Biochemist: The target is a DUF35 domain-containing protein from Mycobacteriaceae: MTAPDRPTIDADGQAWWSATQDRRLLVNACRSCGRKSLYARPFCPHCWAEDVELAPATGRARLYTWSVIHHNAAPFDTRTPYVLAMVDLEEGPRLMTVVENCRVEDLRADMQLVIAFRDDEDGFVVPVFRPAAD

The starting nanobody, numbered sequentially like the target, is: AVQLQASGGGFVQPGGSLRLSCAASGFTSPFEFMNWFRQAPGKEREFVSEIIIFFGETYYADSVKGRFTISRDNSKNTVYLQMNSLRAEDTATYYCAKEVRLGPFAPAEIYWGQGTQVTVSS

Predicted structure:
Amino acid sequence: MTAPDRPTIDADGQAWWSATQDRRLLVNACRSCGRKSLYARPFCPHCWAEDVELAPATGRARLYTWSVIHHNAAPFDTRTPYVLAMVDLEEGPRLMTVVENCRVEDLRADMQLVIAFRDDEDGFVVPVFRPAAD
Amino acid sequence: AVQLQASGGGFVQPGGSLRLSCAASGFTSPFEFMNWFRQAPGKEREFVSEIIIFFGETYYADSVKGRFTISRDNSKNTVYLQMNSLRAEDTATYYCAKEVRLGPFAPAEIYWGQGTQVTVSS
């Protein structure tokens, strides 16, 4: 039985998700303006060029903002509580993610985070962020 | 099922203002993004604005930055696009869309509302 919080991978997202299953984070890099974006779109959100390519990212980020989600509607209620966050990747893009392995009282703005790849019950690999080691 | 109702289009002179509304119904989640796109006749659909519903973070195409403002009404599941200093090149059918993600990185399923016409003409 497939968990309801797993993505339906379409052709536009297949390369990005394939990299994630291999524990690699890719970002879109625009060949026209040089800016980077995370979400797999066929266009650059900055200059509208359709000349974007996937490029590797370090997986390092800083915590921008967060909230602890205690209750959610189905199908998302099976994973509460969790820390929903916006993080700033070293490469520039701000993205929404989940932060794990951190006590709520230890969360602070600008704390350093690193991507981790969590294996879920069905073998699907989910990208999350965790506090960086000292 | 996700249903979207866009409204507020009309005729306006250059320099004028309009406010578009998009009411969403159906389930909610923390991974939802709401968007405005537009399409002029004979042209490709283009991105206008985005709001990340949970955090309220907003994003704009360069062509509308400073003139358009996306916002939400938390009590009504409604997103607005305030369009100021309108120009002839803003003439288009405007569509709202909802991006639903099953995880923070996931490719989105996109649900489209009916378009609303905006015409800027002197």
């Amino acid at each position: 039985m497939t968990a309801p919080d797993r993505p339906t991978i379409d052709a536009d997202g297949q390369a990005w998700w394939s990299a994630t299953q291999d524990r690699r984070l890719l970002v879109n890099a625009c060949r026209s303006c040089g800016r980077k974006s995370l979400y797999a779109r066929p266009f650059c959100p900055h200059c509208w060029a359709e000349d974007v390519e996937l490029a590797p990212a370090t997986g390092r980020a800083r915590l921008y903002t967060w909230s602890v989600i205690h209750h959610n509607a189905a199908p998302f209620d099976t994973r509460t509580p969790y820390v929903l966050a916006m993080v700033d990747l070293e490469e520039g893009p701000r993205l929404m993610t989940v932060v794990e392995n951190c006590r709520v009282e230890d969360l602070r703005a600008d704390m350093q985070l690193v991507i981790a790849f969590r294996d879920d019950e069905d073998g699907f690999v989910v990208p999350v962020f965790r506090p960086a080691a000292d | 099922a996700v249903q979207l109702q866009a409204s507020g289009g009309g005729f306006v002179q250059p320099g004028g203002s309009l406010r578009l509304s998009c009411a969403a119904s159906g389930f909610t989640s923390p991974f939802e993004f709401m968007n405005w796109f537009r399409q002029a006749p004979g042209k490709e659909r283009e991105f206008v604005s985005e709001i990340i519903i949970f955090f309220g973070e907003t994003y704009y195409a360069d062509s509308v930055k400073g003139r358009f403002t996306i916002s939400r009404d938390n009590s009504k599941n409604t997103v607005y696009l305030q369009m100021n200093s309108l120009r002839a090149e803003d003439t288009a059918t405007y569509y709202c869309a909802k991006e639903v993600r099953l995880g923070p990185f996931a490719p989105a399923e996109i649900y489209w509302g009916q378009g609303t016409q905006v015409t800027v003409s002197s």

Every outcome here is computed from predicted structures, and nothing is measured.

What does the first step, Arg101Lys in the binder's CDR3, do?

Structural biologist: Predicted affinity decreases, so the starting design remains our reference, the best so far. Arg101 lies near the target's Arg41, another positive charge. Lysine keeps that charge, and the variant cannot be placed reliably, leaving the loss unexplained.

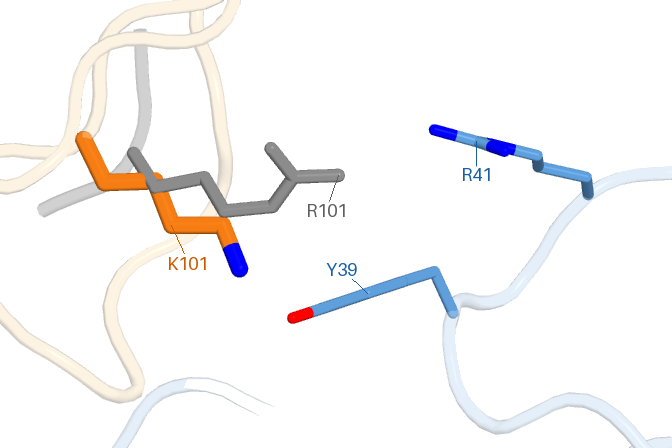
Arg101Lys is overlaid on the earlier pose, with the old side chain gray, the new one orange, and target Tyr39 and Arg41 blue. Dashes in these pictures mark polar contacts in a single prediction; only those that persist from model to model count as bonds in the text.

Biochemist: What about Ile52Pro/Phe55Tyr/Pro104Asn?

Structural biologist: It is strongly disfavored by the calculation. In the reference, CDR2's Ile52 and Phe55 cover target strands around Met86, while CDR3's Pro104 rests on target Met96 and Thr97. The variant's pose is uncertain. Added polarity or a proline-distorted backbone could spoil this largely nonpolar fit.

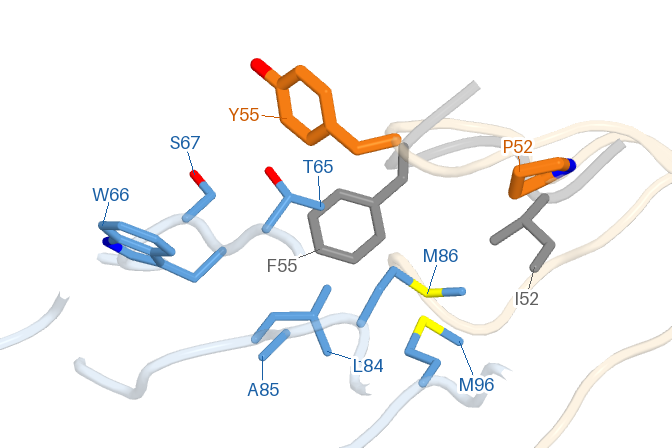
Phe55Tyr and Ile52Pro are overlaid on the earlier pose by target Trp66, Leu84, Met86 and Met96.

Biochemist: And Leu102Pro, in CDR3?

Structural biologist: Predicted affinity is essentially unchanged, and the reference stays. Proline keeps leucine's contact with target Arg6 and adds Pro7, to no evident benefit.

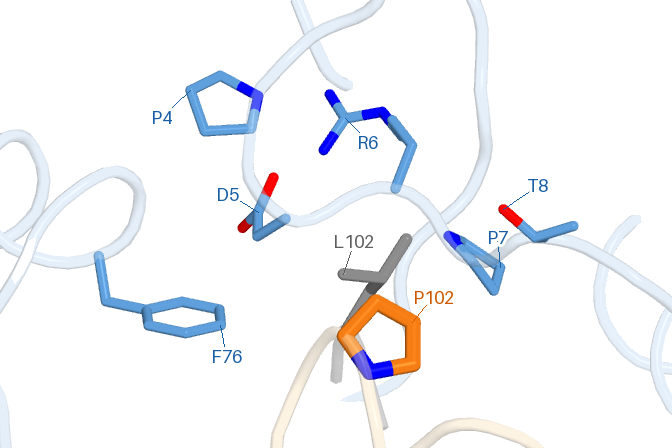
Leu102Pro is shown with target Arg6 and Pro7.

Biochemist: How does Phe27Ile/Phe31Glu/Pro107Ala fare?

Structural biologist: It is inferior by the score. In CDR1, Phe27 has no steady partner, but Phe31 lies against target Phe76 and Leu84; CDR3's Pro107 meets target Trp17. Burying glutamate's charge may be costly, though with three mutations and no dependable pose that is conjecture.

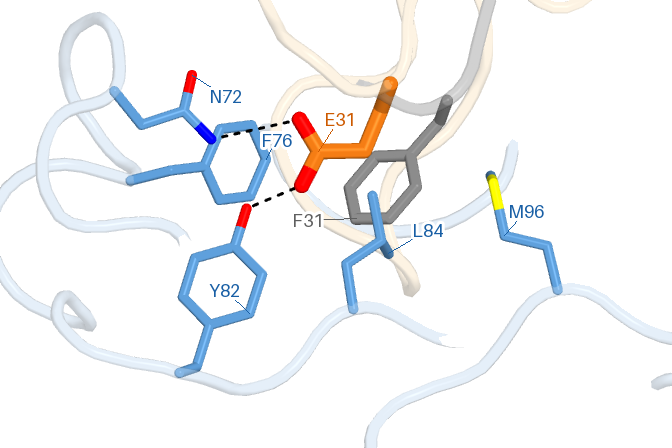
Phe31Glu is shown with target Phe76, Tyr82 and Leu84.

Biochemist: What follows from Phe27Tyr/Pro30Asn/Tyr59Asp?

Structural biologist: The calculation finds little difference, so none is kept. CDR1's position 30 trades packing against target Leu84 for a hydrogen bond to Asn72. Binder Tyr27 still finds no steady partner, and CDR2's Asp59 only grazes target His46.

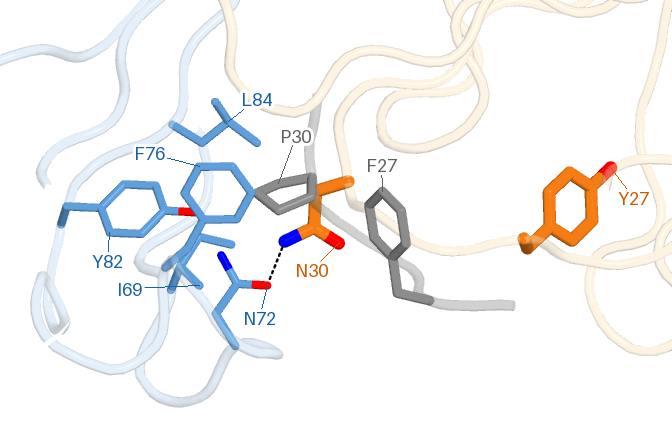
Pro30Asn and Phe27Tyr appear with target Asn72, Phe76 and Leu84.

Biochemist: And Pro107Phe alone?

Structural biologist: Predicted affinity decreases. Proline sits against target Trp17, whereas the variant has no trustworthy placement. The larger ring may not fit, or the loop may need proline's rigidity.

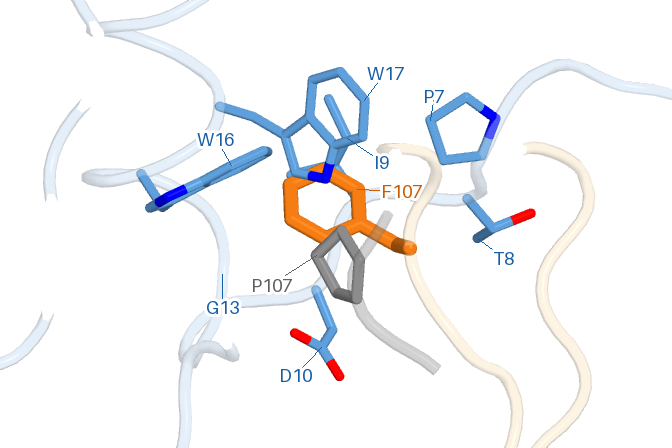
Pro107Phe is overlaid on the earlier pose near target Ile9, Trp16 and Trp17.

Biochemist: What does Phe54His/Phe105Met/Ala108Gly give?

Structural biologist: Predicted affinity increases, making this the reference. CDR2's His54 gives up target Ile69 but keeps Ser67 and Leu84, adding a hydrogen bond to the serine. CDR3's Met105 retains target Thr97 and Pro127 and also reaches Trp16, Leu95 and Phe129, perhaps because a flexible chain fits this hydrophobic patch better than a ring. Binder position 108 has no steady contact either way. The three mutations share the credit.

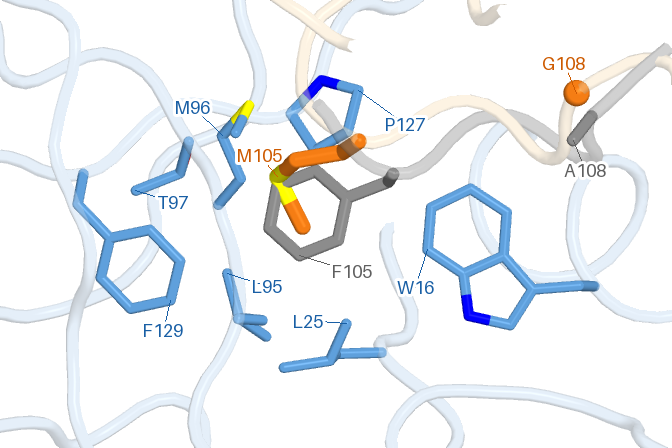
Phe105Met and Ala108Gly appear with target Trp16, Leu95, Pro127 and Phe129.

Biochemist: How about Phe55Ser?

Structural biologist: It is far inferior by the score. Phe55 spans target strand residues Thr65 to Ser67, Leu84 to Met86, and Met96. No reliable pose emerges with serine, which is probably too small and polar to cover that surface.

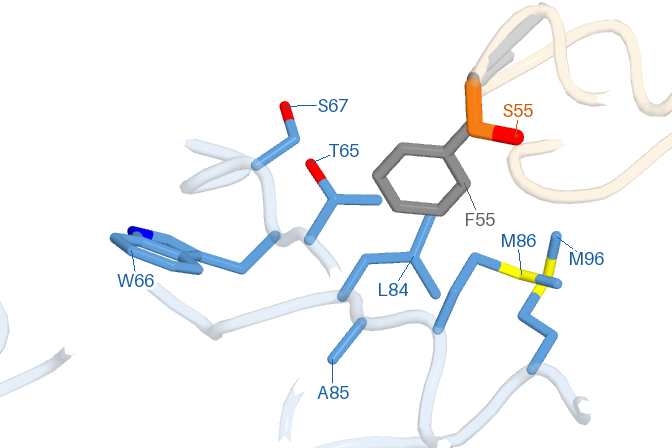
Phe55Ser is overlaid on the earlier pose by target Trp66, Leu84 and Met86.

Biochemist: And Gly103Arg, in CDR3?

Structural biologist: The calculation favors it, and it joins the reference. Glycine offers a backbone hydrogen bond to target Pro4. Arginine instead forms salt bridges with target Asp120 and Asp122 and leans on Val126, so matching this acidic patch is the likely benefit.

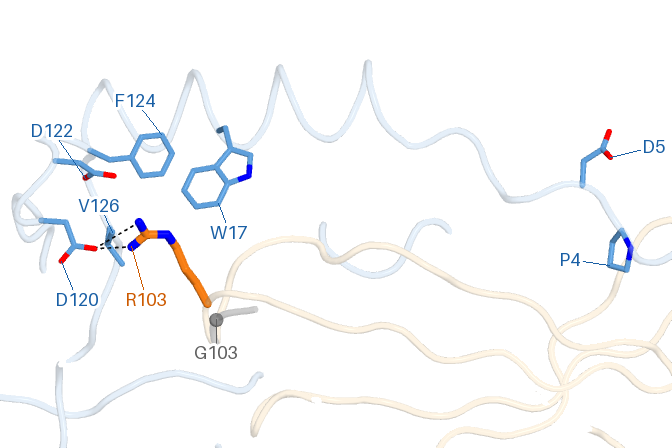
Gly103Arg is shown with target Asp120, Asp122 and Val126.

Biochemist: What about Leu102Arg next door?

Structural biologist: It is about level by the score and is not kept. Leucine, now against target Phe76, gives way to an arginine that touches target Pro75 and bonds to its backbone. Elsewhere, binder Arg101 gains a hydrogen bond to target Tyr39, while binder Glu50 loses its salt bridge to target Arg41, so the changes may cancel.

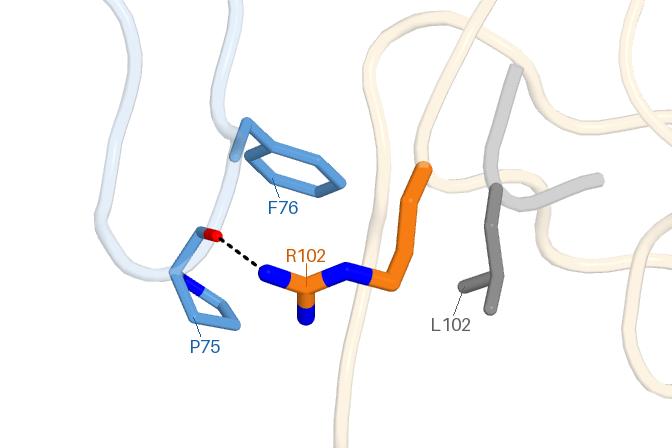
Leu102Arg is shown with target Pro75 and Phe76.

Biochemist: What happens with Phe31His/Leu102Arg/Ala106Leu?

Structural biologist: Predicted affinity increases, and all three enter the reference. The pose shifts. His31 leaves target Phe76 and Met96 but stays on Tyr82 and Leu84, hydrogen bonding to the tyrosine. Arg102 now pairs with target Asp5 and bonds to the backbone of Pro4. In CDR3, where Ala106 meets only target Trp17, leucine also reaches Pro7, Trp16, Phe124 and Pro127. Since Leu102Arg alone is neutral, the gain seems to need at least one of its companions.

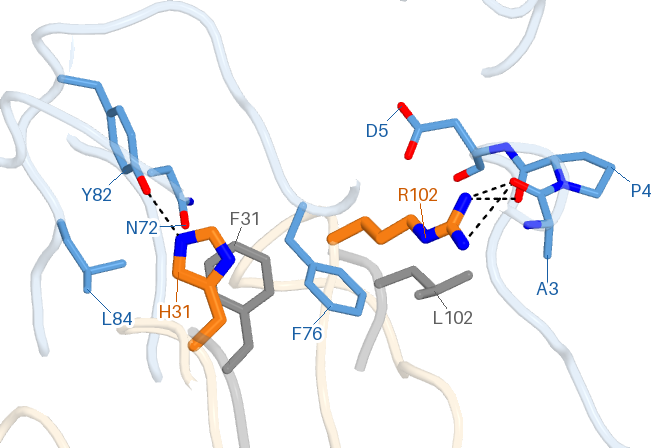
Phe31His and Leu102Arg appear with target Pro4, Asp5, Tyr82 and Leu84.

Biochemist: And Arg102Leu/Met105Phe/Leu106Ala?

Structural biologist: This step is disfavored by the calculation. Binder positions 102 and 103 both lose their salt bridges to target Asp5, and Ala106 retains just target Trp17. Phe105 still finds hydrophobic partners but lacks methionine's contact with target Phe129 and the backbone hydrogen bond to Tyr39. Any of these losses could matter.

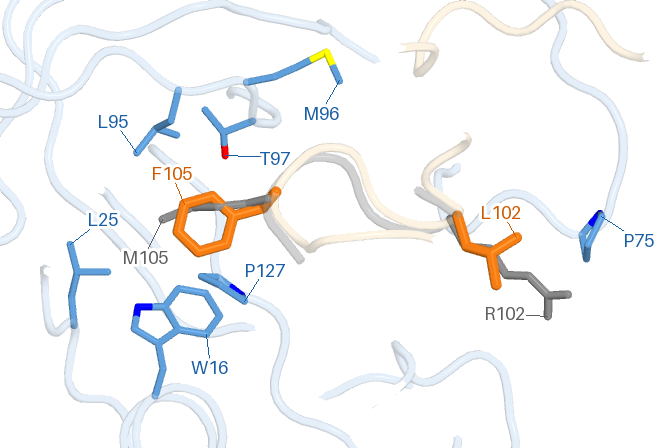
Met105Phe and Arg102Leu appear with target Trp16, Pro75, Leu95 and Pro127.

Biochemist: How does His31Phe/Arg101Gly/Arg103Phe compare?

Structural biologist: Predicted affinity decreases sharply. Phe31 loses the hydrogen bond to target Tyr82, and Gly101 lets go of target Tyr39. Phe103 still touches target Val126 but cannot pair with Asp5, Asp120 or Asp122. Nonpolar packing apparently fails to replace this set of polar contacts.

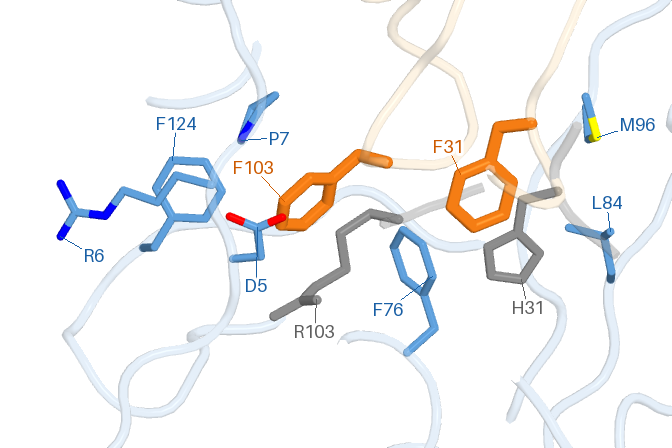
Arg103Phe and His31Phe appear with target Asp5, Pro7, Phe76 and Leu84.

Biochemist: What about Glu57Tyr, in CDR2?

Structural biologist: The calculation has no real preference, so glutamate stays. Its hydrogen bond to target Tyr64 and salt bridge to Arg94 are exchanged for tyrosine's packing against target Met86 and Arg94, seemingly an even trade.

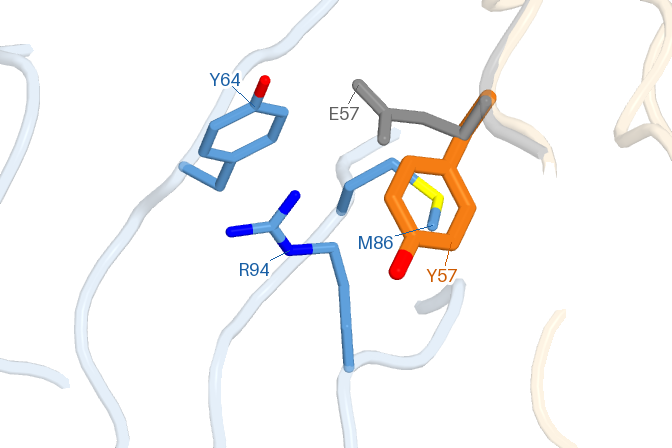
Glu57Tyr is shown with target Tyr64, Met86 and Arg94.

Biochemist: And Glu57Ser/Met105Phe/Leu106Ala?

Structural biologist: By the score, it is inferior. Ser57 hardly reaches target Tyr64 and loses Arg94, Phe105 loses target Tyr39 and Phe129, and Ala106 again keeps only target Trp17. Two disfavored steps share Met105Phe/Leu106Ala, which casts suspicion on that pair without separating its members.

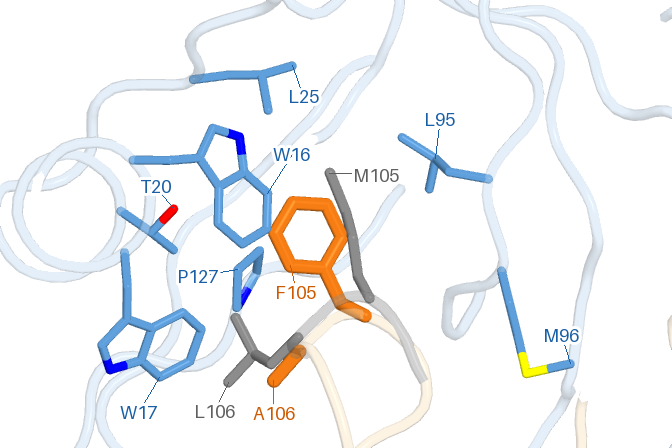
Met105Phe and Leu106Ala appear with target Trp16, Trp17, Leu95 and Pro127.

Biochemist: What does Pro104Lys do?

Structural biologist: The calculation strongly disfavors it. Proline nestles among target Leu84, Met96, Thr97 and Val98; lysine keeps only Val98 of these and adds Tyr82. The pose shifts, and framework Glu46 and Asp62 lose contacts with target Trp48 and Arg35, respectively. A long, charged chain probably suits this nonpolar site poorly, and the loop may also miss proline's constraint.

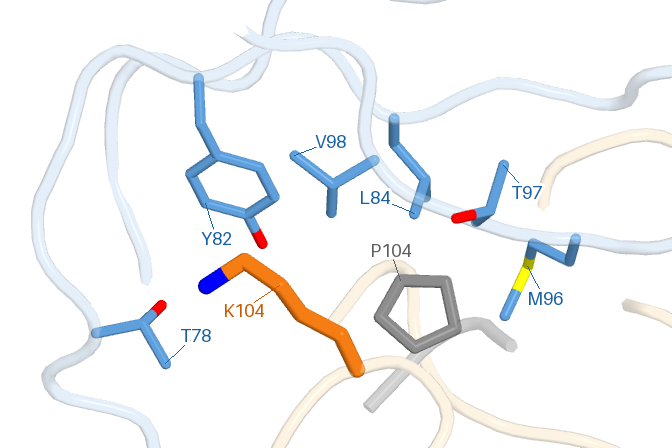
Pro104Lys is shown with target Tyr82, Leu84, Met96 and Val98.

Biochemist: How about His31Met/Pro104Val/Leu106Arg?

Structural biologist: Predicted affinity decreases. In a shifted pose, Met31 lacks the hydrogen bond to target Tyr82, and Val104 exchanges target Met96 and Thr97 for Thr78. Arg106 leaves target Trp16 and Trp17 to pair with Asp120 and Asp122. Those new salt bridges apparently do not offset the combined losses.

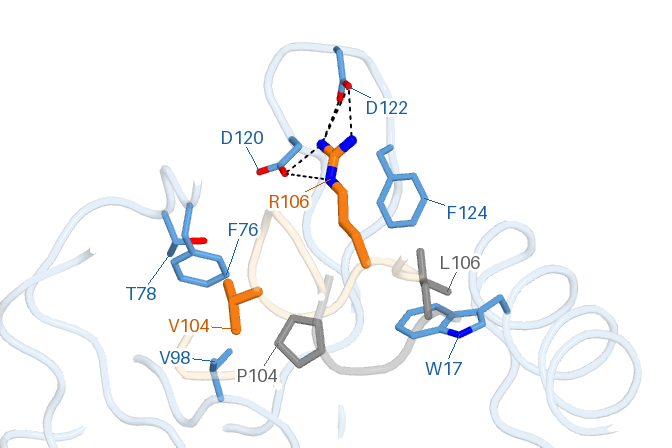
Leu106Arg and Pro104Val appear with target Thr78, Asp120 and Asp122, the old binder overlaid on the new pose.

Biochemist: And Phe55Val/Val100Trp/Leu106Trp?

Structural biologist: It is far inferior by the score, with no credible pose. Valine may cover too little of the strand surface under Phe55. The tryptophans may also be too bulky where CDR3's Val100 meets target Phe76 and Leu106 meets target Trp16 and Trp17. These effects cannot be separated.

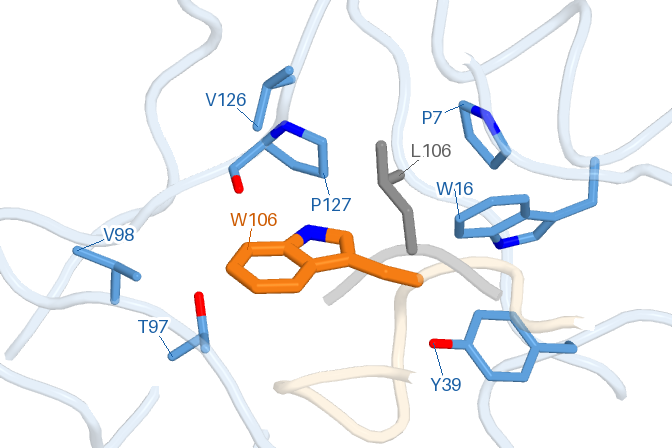
Leu106Trp is overlaid on the earlier pose near target Pro7, Trp16 and Pro127.

Biochemist: Which design is best overall?

Structural biologist: The reference carrying Phe31His/Phe54His/Leu102Arg/Gly103Arg/Phe105Met/Ala106Leu/Ala108Gly. Its predicted affinity is far above the starting design's, and its interface is modelled with confidence.

Its sequence is: AVQLQASGGGFVQPGGSLRLSCAASGFTSPHEFMNWFRQAPGKEREFVSEIIIHFGETYYADSVKGRFTISRDNSKNTVYLQMNSLRAEDTATYYCAKEVRRRPMLPGEIYWGQGTQVTVSS

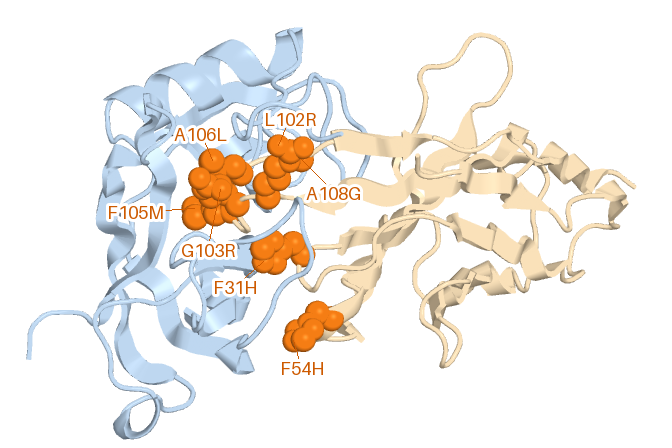
The final complex shows the target pale blue, the binder pale orange, and side chains differing from the start as orange spheres.

Biochemist: So what does this target want from a binder?

Structural biologist: The predictions favor a hydrophobic core with well-matched polar contacts around it. The binder's aromatic Phe55 and compact Pro104 cover the target strands around Leu84 and Met96, while Arg103 supplies a positive charge for target Asp5, Asp120 and Asp122. Single mutations support all three choices, as well as keeping binder Arg101 and Pro107.

With evidence only from combined mutations, the predictions also favor flexible, nonpolar Met105 and Leu106 near target Pro127, and histidines at binder positions 31 and 54 that hydrogen bond to target Tyr82 and Ser67. Binder positions 57 and 102 look more tolerant. They disfavor a small polar residue at 55, lysine at 104, phenylalanine at 107, and combinations that strip CDR3's arginines or shrink Leu106.